Shaping a nanobody against a minor tail protein

The target is a minor tail protein from Azospirillum baldaniorum. The binding site combines a proline-rich loop near the start of its chain, one face of a helix, and a neighbouring strand and loop.

Target sequence: MEGLLPNPYPNIPATPRSTVSAAPRLKFLEYGDGYQQVARDGINALDREMTLVHEYLDSVVAGTLRAFLTANYGQVVTCPTVGDNITRNWLLREWSEQFDGNTSFQFQVKLIETH

Starting nanobody sequence: QVQLVETGGGSVQAGDSLTLSCAASERTFSNNFAGWYRQVPGKEREPVAALAGPGGITNYADSVEGRFTISRDNAKNTMYLRMSSLKPEDTAVYYCAAYRRTTLLGGSVYWGQGTQVTVSS

Folding the sequences together gives this model.
Amino acid sequence: MEGLLPNPYPNIPATPRSTVSAAPRLKFLEYGDGYQQVARDGINALDREMTLVHEYLDSVVAGTLRAFLTANYGQVVTCPTVGDNITRNWLLREWSEQFDGNTSFQFQVKLIETH
Amino acid sequence: QVQLVETGGGSVQAGDSLTLSCAASERTFSNNFAGWYRQVPGKEREPVAALAGPGGITNYADSVEGRFTISRDNAKNTMYLRMSSLKPEDTAVYYCAAYRRTTLLGGSVYWGQGTQVTVSS
């Protein structure tokens, strides 16, 4: 998608059950004598994973979030990071929905940082 | 604080069209989740339509899909609800709402004061 800016993740508050973790990329260099070293796997070898939790969404809000996710999977989106509130680039990895009757939805949205 | 003001309500006949406007006191609709809700006295406020994201991704309640269109004009900081083929059951007070995130984990839903729409048979 040359020339396009990433779409911002919808400005729906996430709950405190949202999380972020770091997933360093490491490589193990093995030598002929059995010696092993650990090094970073390239530039920007620290990737974050984030799970956003949205709760108690009504059907229209939920439908709009679902449409956003469906339209943007496989593309980069921007979103502030849980904890430090720094906006980063993310790839939408997956999401799940739970419907608790006729009136409210919960989403869990999993994002992988991109560089 | 975001202030939201609805305009455009009124009395119309069944089958007529009406467009509601929601003006925000500060930049609100370009990246914020926003929508329209309605309330009939004695019932809970119900969702009608919502939009999110820069692409104008939208969703509608089943009862209004195909008849109502939500849109925005970011230059005027205004959100719209174009209502066509109005029915008496669309009679309600219509509210605009916007989510304003103060942090990723926090935020508020801001509501307008409402505008009456009355549809006579």

Numbering runs sequentially along each chain, without an antibody numbering scheme. All structures and effects on binding here come from computer prediction rather than laboratory measurement.

At the outset, the nanobody's CDR1 and CDR3 loops meet the target's proline-rich loop, around Asn11 to Pro16, and CDR3 also reaches Pro80 to Val82. CDR2 lies along the target's helix, from Val60 to Phe68, while the framework meets its Asp58. Each candidate is made from the current lead, the best design so far, and compared with it.

Q: Is F33S expected to increase the nanobody's affinity for the target?

A: No, a large decrease is expected. The binder's Phe33, in CDR1, rests against the target's Ile12, Val61 and Thr64, bridging loop and helix. With serine, no reliable complex emerges. A small polar side chain probably leaves this mostly hydrophobic patch uncovered.

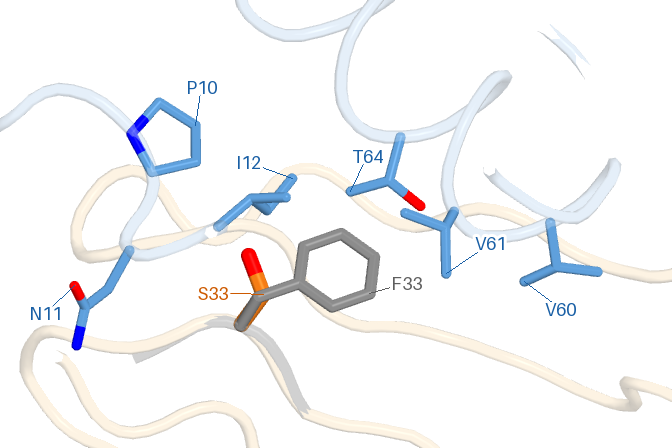
F33S overlaid on the earlier pose near the target's Ile12, Val61 and Thr64, with the old side chain gray, the new one orange and target residues blue. Each close-up shows one of several predicted models, with close polar atoms joined by dashes; the text follows the consensus of the predictions, so the two can differ.

Q: In predicted binding, is Y99H+R101K an improvement or a regression?

A: A large regression. In CDR3, Tyr99 packs against the target's Pro13 and Val61, and Arg101 hydrogen-bonds to its Asn11. The candidate has no dependable placement. Histidine offers a smaller ring and lysine fewer hydrogen-bond donors, but we cannot separate their effects.

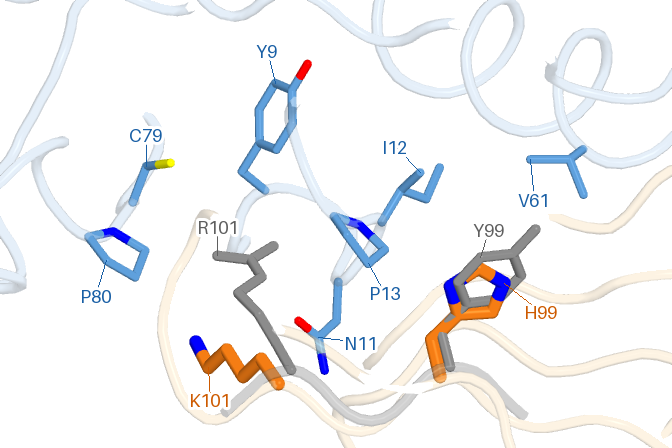
Y99H+R101K beside the target's Asn11, Pro13 and Val61.

Q: Is modelled binding impaired by N31T+F33L?

A: Not at all; it is enhanced. In CDR1, Thr31 only grazes the target's Asn11, as asparagine did, and Leu33 meets the same Ile12, Val61 and Thr64 as phenylalanine. The contacts do not explain the gain, and this pair alone cannot tell us which replacement supplies it. Both are carried into the new lead.

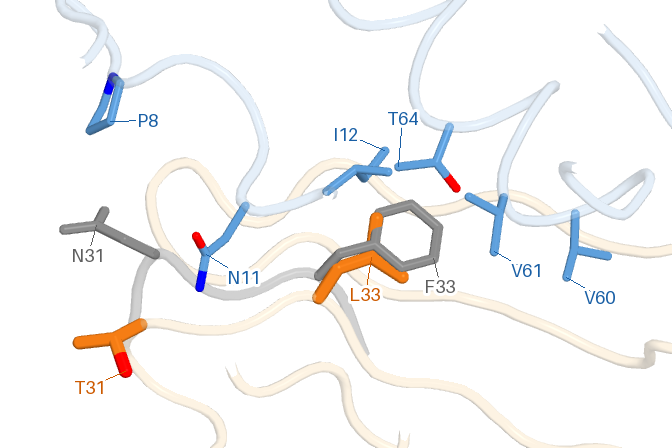
N31T+F33L near the target's Asn11, Ile12, Val61 and Thr64.

Q: Would dropping L33N+L105Y from the panel mean missing a better predicted binder?

A: No, drop it; predicted binding declines sharply. The binder's Leu33 covers the target's Ile12, Val61 and Thr64, while Leu105, in CDR3, lies on its Ala14 and Pro16. The candidate finds no convincing pose. Asparagine is about leucine's size but polar, and tyrosine is bulkier, so either could be a poor fit.

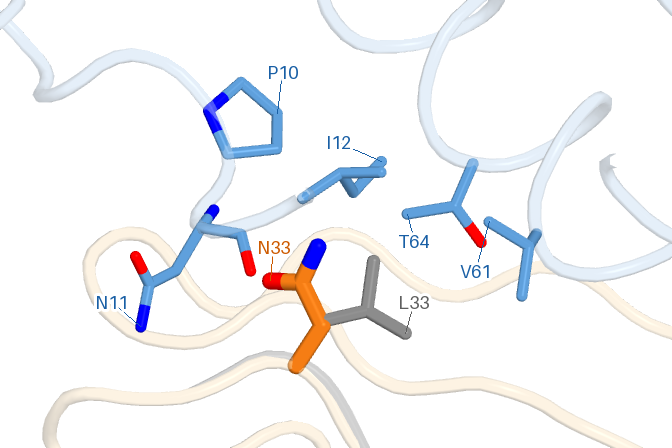
L33N overlaid on the earlier pose near the target's Ile12, Val61 and Thr64.

Q: Is I57L a predicted upgrade?

A: No, more of a sidegrade. Ile57, in CDR2, leans on Thr64, Ala67 and Phe68 of the target's helix. Leucine gives up Thr64 but keeps the other two, which apparently suffices. The current lead retains isoleucine.

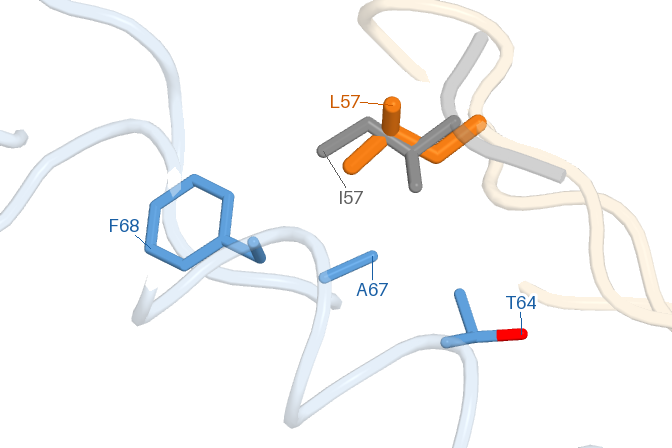
I57L against the target's Thr64, Ala67 and Phe68.

Q: Is I57L+G107L expected to raise affinity?

A: No, a decrease is expected. The binder's Leu57 behaves as before. In CDR3, Leu107 packs on the target's Pro13, which glycine only skimmed. However, the binder's Leu104 loses its contact with Pro80 and its backbone hydrogen bond to Asn85, and Leu105 leaves Ala14. Since I57L alone is neutral, G107L is the likely cause, perhaps because its bulk reshapes the loop.

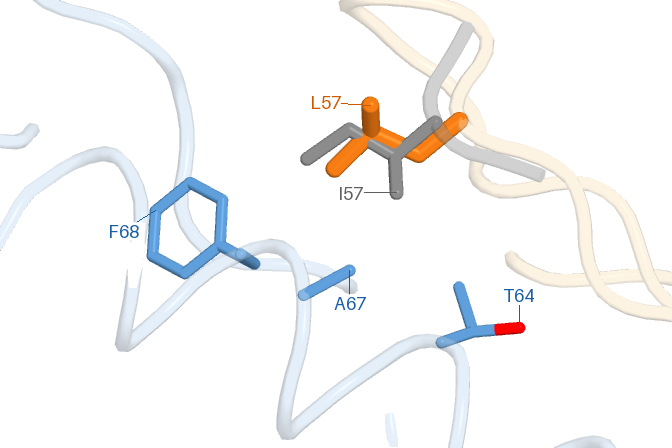
The I57L replacement of this pair, beside the target's Thr64, Ala67 and Phe68.

Q: Does I57V come out as an improvement or a regression in predicted binding?

A: A regression. Valine, one carbon shorter than the binder's Ile57, keeps the target's Thr64 but loses Ala67 and Phe68. Leucine made the opposite trade at no cost, which suggests that reaching Ala67 and Phe68 is what matters here.

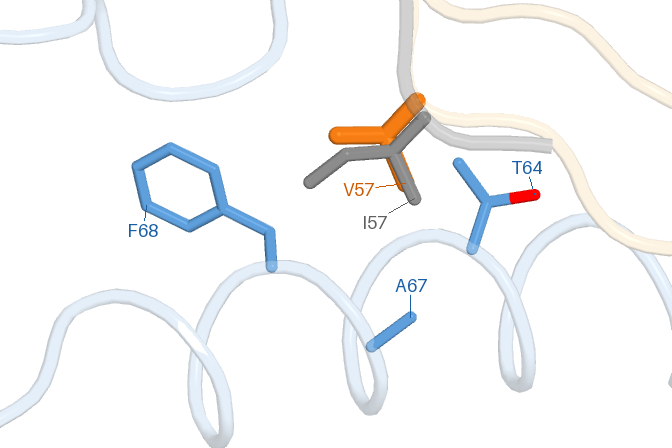
I57V with the target's Thr64, Ala67 and Phe68.

Q: Does L105Y on its own impair predicted binding?

A: Yes, it is impaired. The binder's Tyr105 keeps the target's Pro16, exchanges Ala14 for Thr15 and hydrogen-bonds to the backbone of Ser18. The binder's Arg101 also gains a hydrogen bond to the Ile12 backbone, but Leu104 loses Pro80. The new bonds seem not to repay the disturbed packing. The milder loss also suggests that L33N contributed to the collapse of L33N+L105Y.

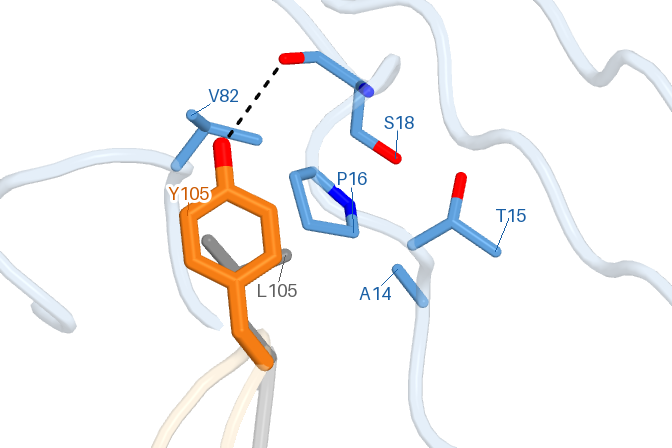
L105Y among the target's Ala14, Thr15, Pro16 and Ser18.

Q: If we leave out A50P, do we miss a better predicted binder?

A: No; predicted binding falls steeply. Ala50, at the start of CDR2, sets its methyl group against the target's Val60. With proline, the model cannot place the binder with confidence. Proline restricts the backbone and lacks an amide hydrogen, so it may distort the strand supporting this contact.

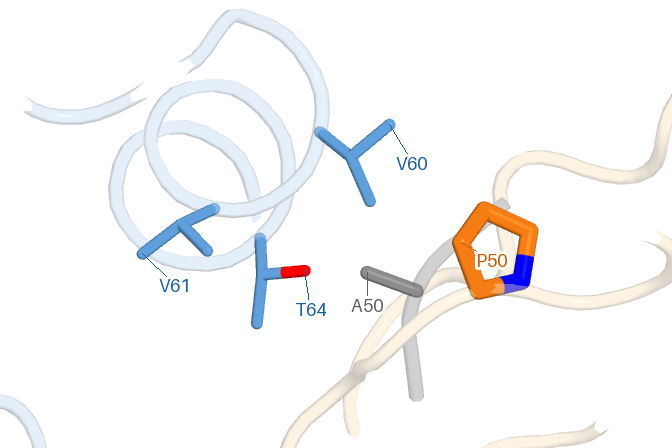
A50P near the target's Val60, Val61 and Thr64.

Q: Does the model make Y99R an upgrade?

A: No, it is a sidegrade. In the current lead, Tyr99 packs on the target's Pro13. Arginine loses that contact and only brushes Asn11 and Val61, while the binder's Leu104 picks up Thr81. These changes may offset each other, and an aromatic ring appears dispensable here. Tyrosine stays.

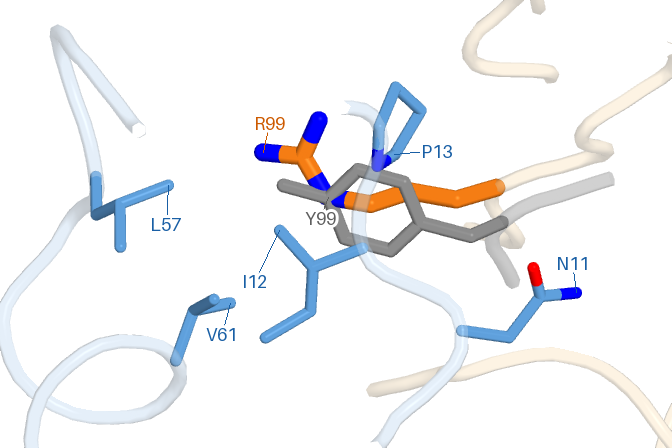
Y99R near the target's Asn11, Pro13 and Val61.

Q: Should we expect higher affinity from T31L+A50T?

A: No, we should expect a large decrease. The binder's Thr31 has only a glancing contact with the target's Asn11, whereas Ala50 sits directly on Val60. No trustworthy pose remains. Threonine's branched side chain may crowd Val60, though leucine at position 31 could share the blame.

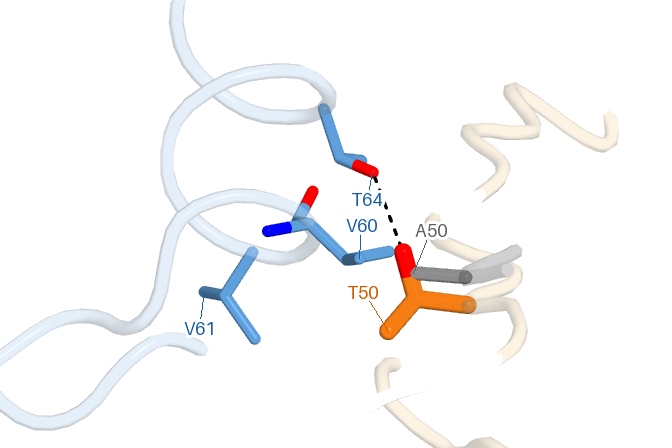
A50T beside the target's Val60, Val61 and Thr64.

Q: Is L33R+Y99V a predicted improvement or a regression?

A: A severe regression, with no well-defined complex. Arginine brings a charge to the patch of target Ile12, Val61 and Thr64 that the binder's Leu33 covered, and valine may be too short to follow Tyr99 onto the target's Pro13. The charge is a plausible culprit, given the result with Ser33, but neither replacement is tested alone.

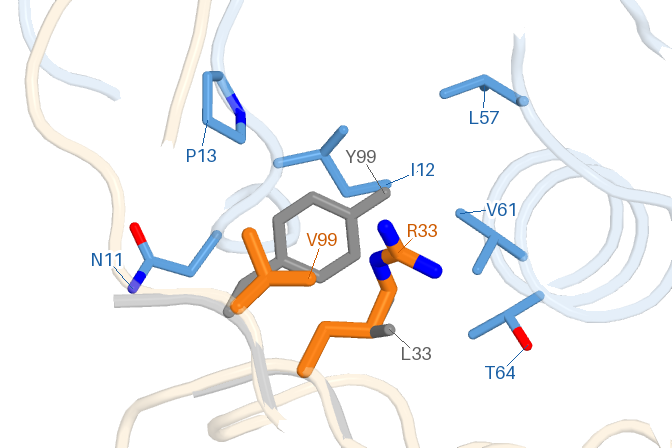
L33R+Y99V overlaid on the earlier pose near the target's Ile12, Pro13, Val61 and Thr64.

Q: Is computed binding impaired by T102S?

A: No, it is preserved. Thr102, in CDR3, lies at the fringe of the interface and hardly meets the target's Asn85. Serine does the same, so the missing methyl group seems to matter little. The current lead is unchanged.

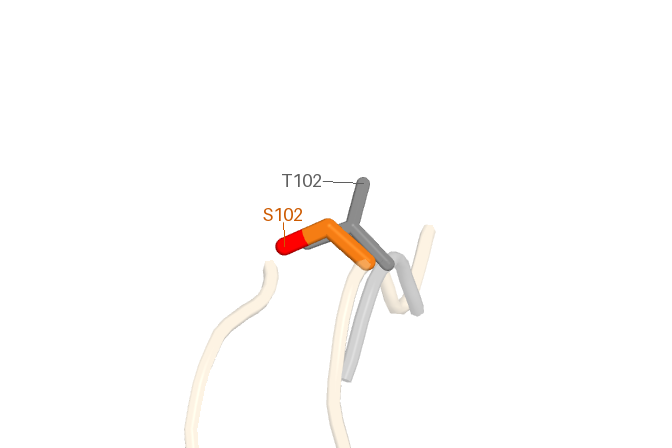
T102S, with no target residue close enough to be drawn.

Q: Would setting aside L33F+A50K cost us a better predicted binder?

A: No; predicted binding is far weaker, and the placement becomes uncertain. Phenylalanine at binder position 33 was compatible with a pose in the starting design, so suspicion falls mainly on Lys50. It puts a long, charged side chain where alanine fitted against the target's Val60.

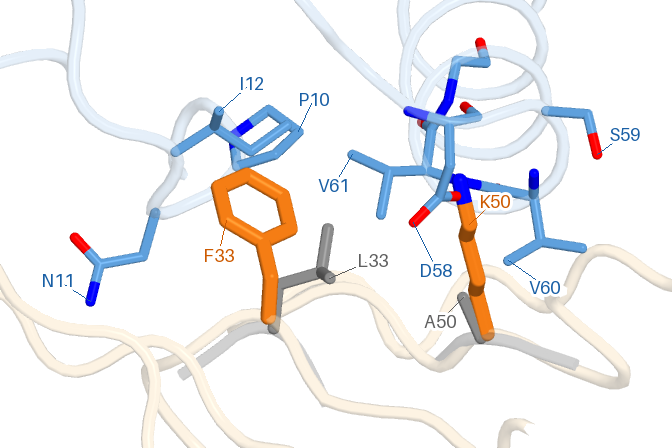
L33F+A50K overlaid on the earlier pose near the target's Ile12, Val60 and Val61.

Q: Is L33F alone an upgrade in the prediction?

A: No, a downgrade. The binder's Phe33 touches the same target residues as leucine, Ile12, Val61 and Thr64, so the difference may lie in how well a rigid ring fits among them. This reversal supports crediting Leu33 for the earlier gain from N31T+F33L. The pose survives, which further implicates Lys50 in the previous candidate.

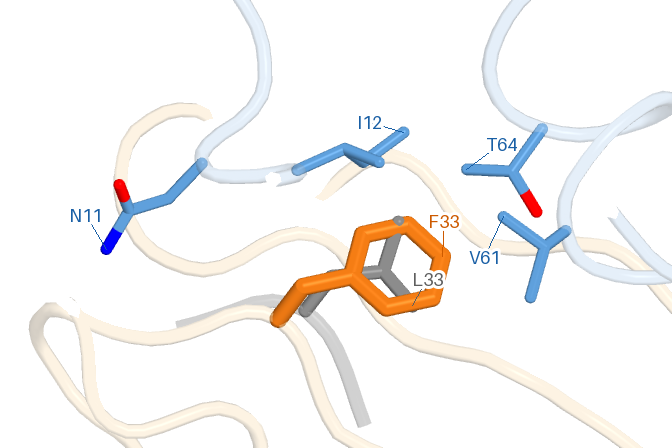
L33F against the target's Ile12, Val61 and Thr64.

Q: Is A52L expected to increase affinity?

A: Yes, an increase is expected. Ala52, in CDR2, scarcely reaches the target's Thr64, whereas leucine packs against Pro10, Ile12 and Thr64. The binder's Leu33 gives up Thr64, and Ala50 gains Val61. The larger hydrophobic side chain probably fills spare room between the target's loop and helix. A52L joins the current lead.

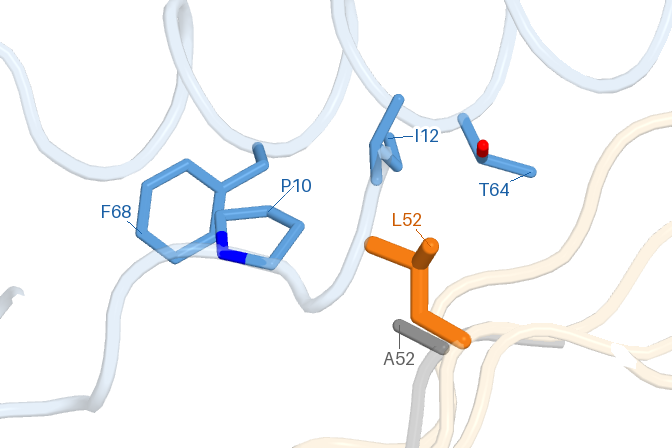
A52L among the target's Pro10, Ile12, Thr64 and Phe68.

Q: For predicted binding, is V109T an improvement or a regression?

A: An improvement. Neither valine nor threonine at this CDR3 position makes a lasting contact with the target, although the binder's Thr103 now packs on the target's Asn85. Exchanging a methyl for a hydroxyl may adjust the loop indirectly, but the contacts do not establish a cause. V109T is carried forward.

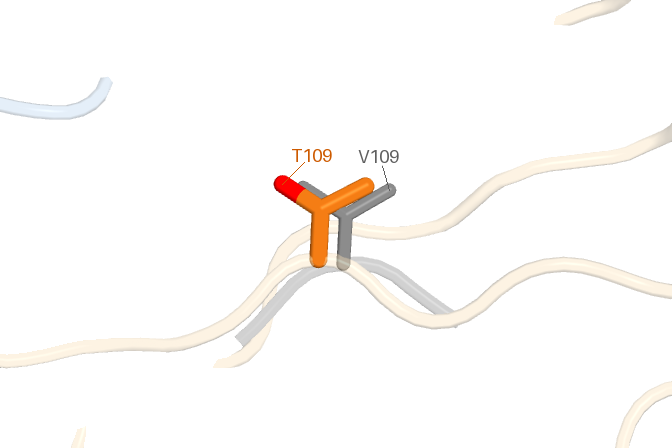
V109T, with no target residue near enough to be drawn.

Q: Is predicted binding impaired by L52N+T58Q?

A: Yes, greatly. In CDR2, Asn52 keeps the target's Pro10 but loses Ile12 and Thr64, while Gln58 merely brushes Thr64, as threonine did. The binder's Ala50 also loses Val61 and Tyr99 loses Asn11, though Leu104 gains a backbone hydrogen bond to Ala14. Lost hydrophobic packing at position 52 is the likeliest explanation, but T58Q may contribute.

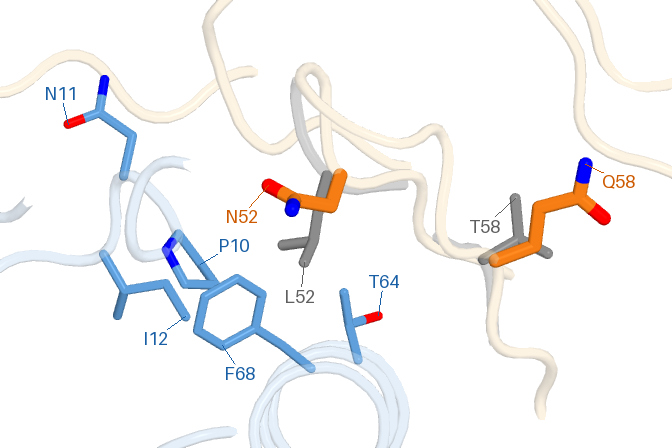
L52N+T58Q near the target's Pro10, Ile12 and Thr64.

The best design overall carries N31T+F33L+A52L+V109T. It is predicted to bind far better than the starting nanobody, with a confidently modelled interface.

Final nanobody sequence: QVQLVETGGGSVQAGDSLTLSCAASERTFSTNLAGWYRQVPGKEREPVAALLGPGGITNYADSVEGRFTISRDNAKNTMYLRMSSLKPEDTAVYYCAAYRRTTLLGGSTYWGQGTQVTVSS

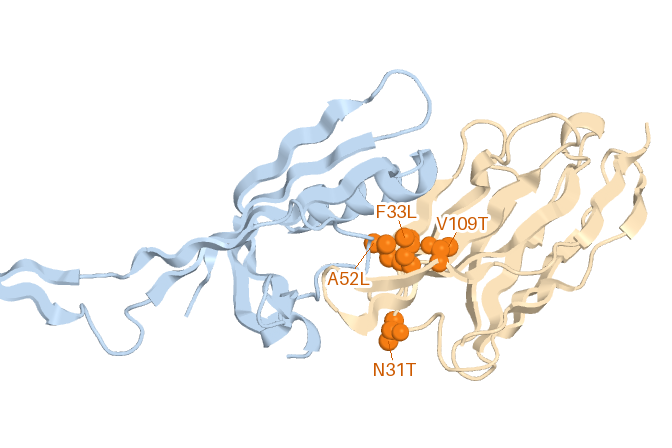
The whole final complex, with the target pale blue, the binder pale orange and the side chains that differ from the start as orange spheres.

What does this target want from a binder? The predictions favor aliphatic side chains between its proline-rich loop and its helix. They prefer leucine at binder position 33, against Ile12 and Val61, and leucine at 52, against Pro10, Ile12 and Thr64. Beside these, they favor keeping a small alanine at 50 for the target's Val60 and Val61, and isoleucine or leucine at 57 to reach its Ala67 and Phe68.

In CDR3, the predictions favor leucine over tyrosine at 105, glycine over leucine at 107 and threonine over valine at 109. Both plainly weaker candidates with changes at 105 or 107 pull the binder's Leu104 off the target's Pro80, so that contact looks worth protecting. Position 99 tolerates arginine and 102 serine. The final model also retains hydrogen bonds from the binder's Asn32 and Arg101 to the target's Asn11, and from Tyr37 to its Asp58, though none is tested in isolation.

The predictions disfavor polar or charged side chains at binder positions 33 and 52, proline or larger side chains at 50, and a shortened one at 57, with some of that evidence coming only from paired replacements. They give little reason to pursue a new hydrogen bond at the expense of hydrophobic packing already in place.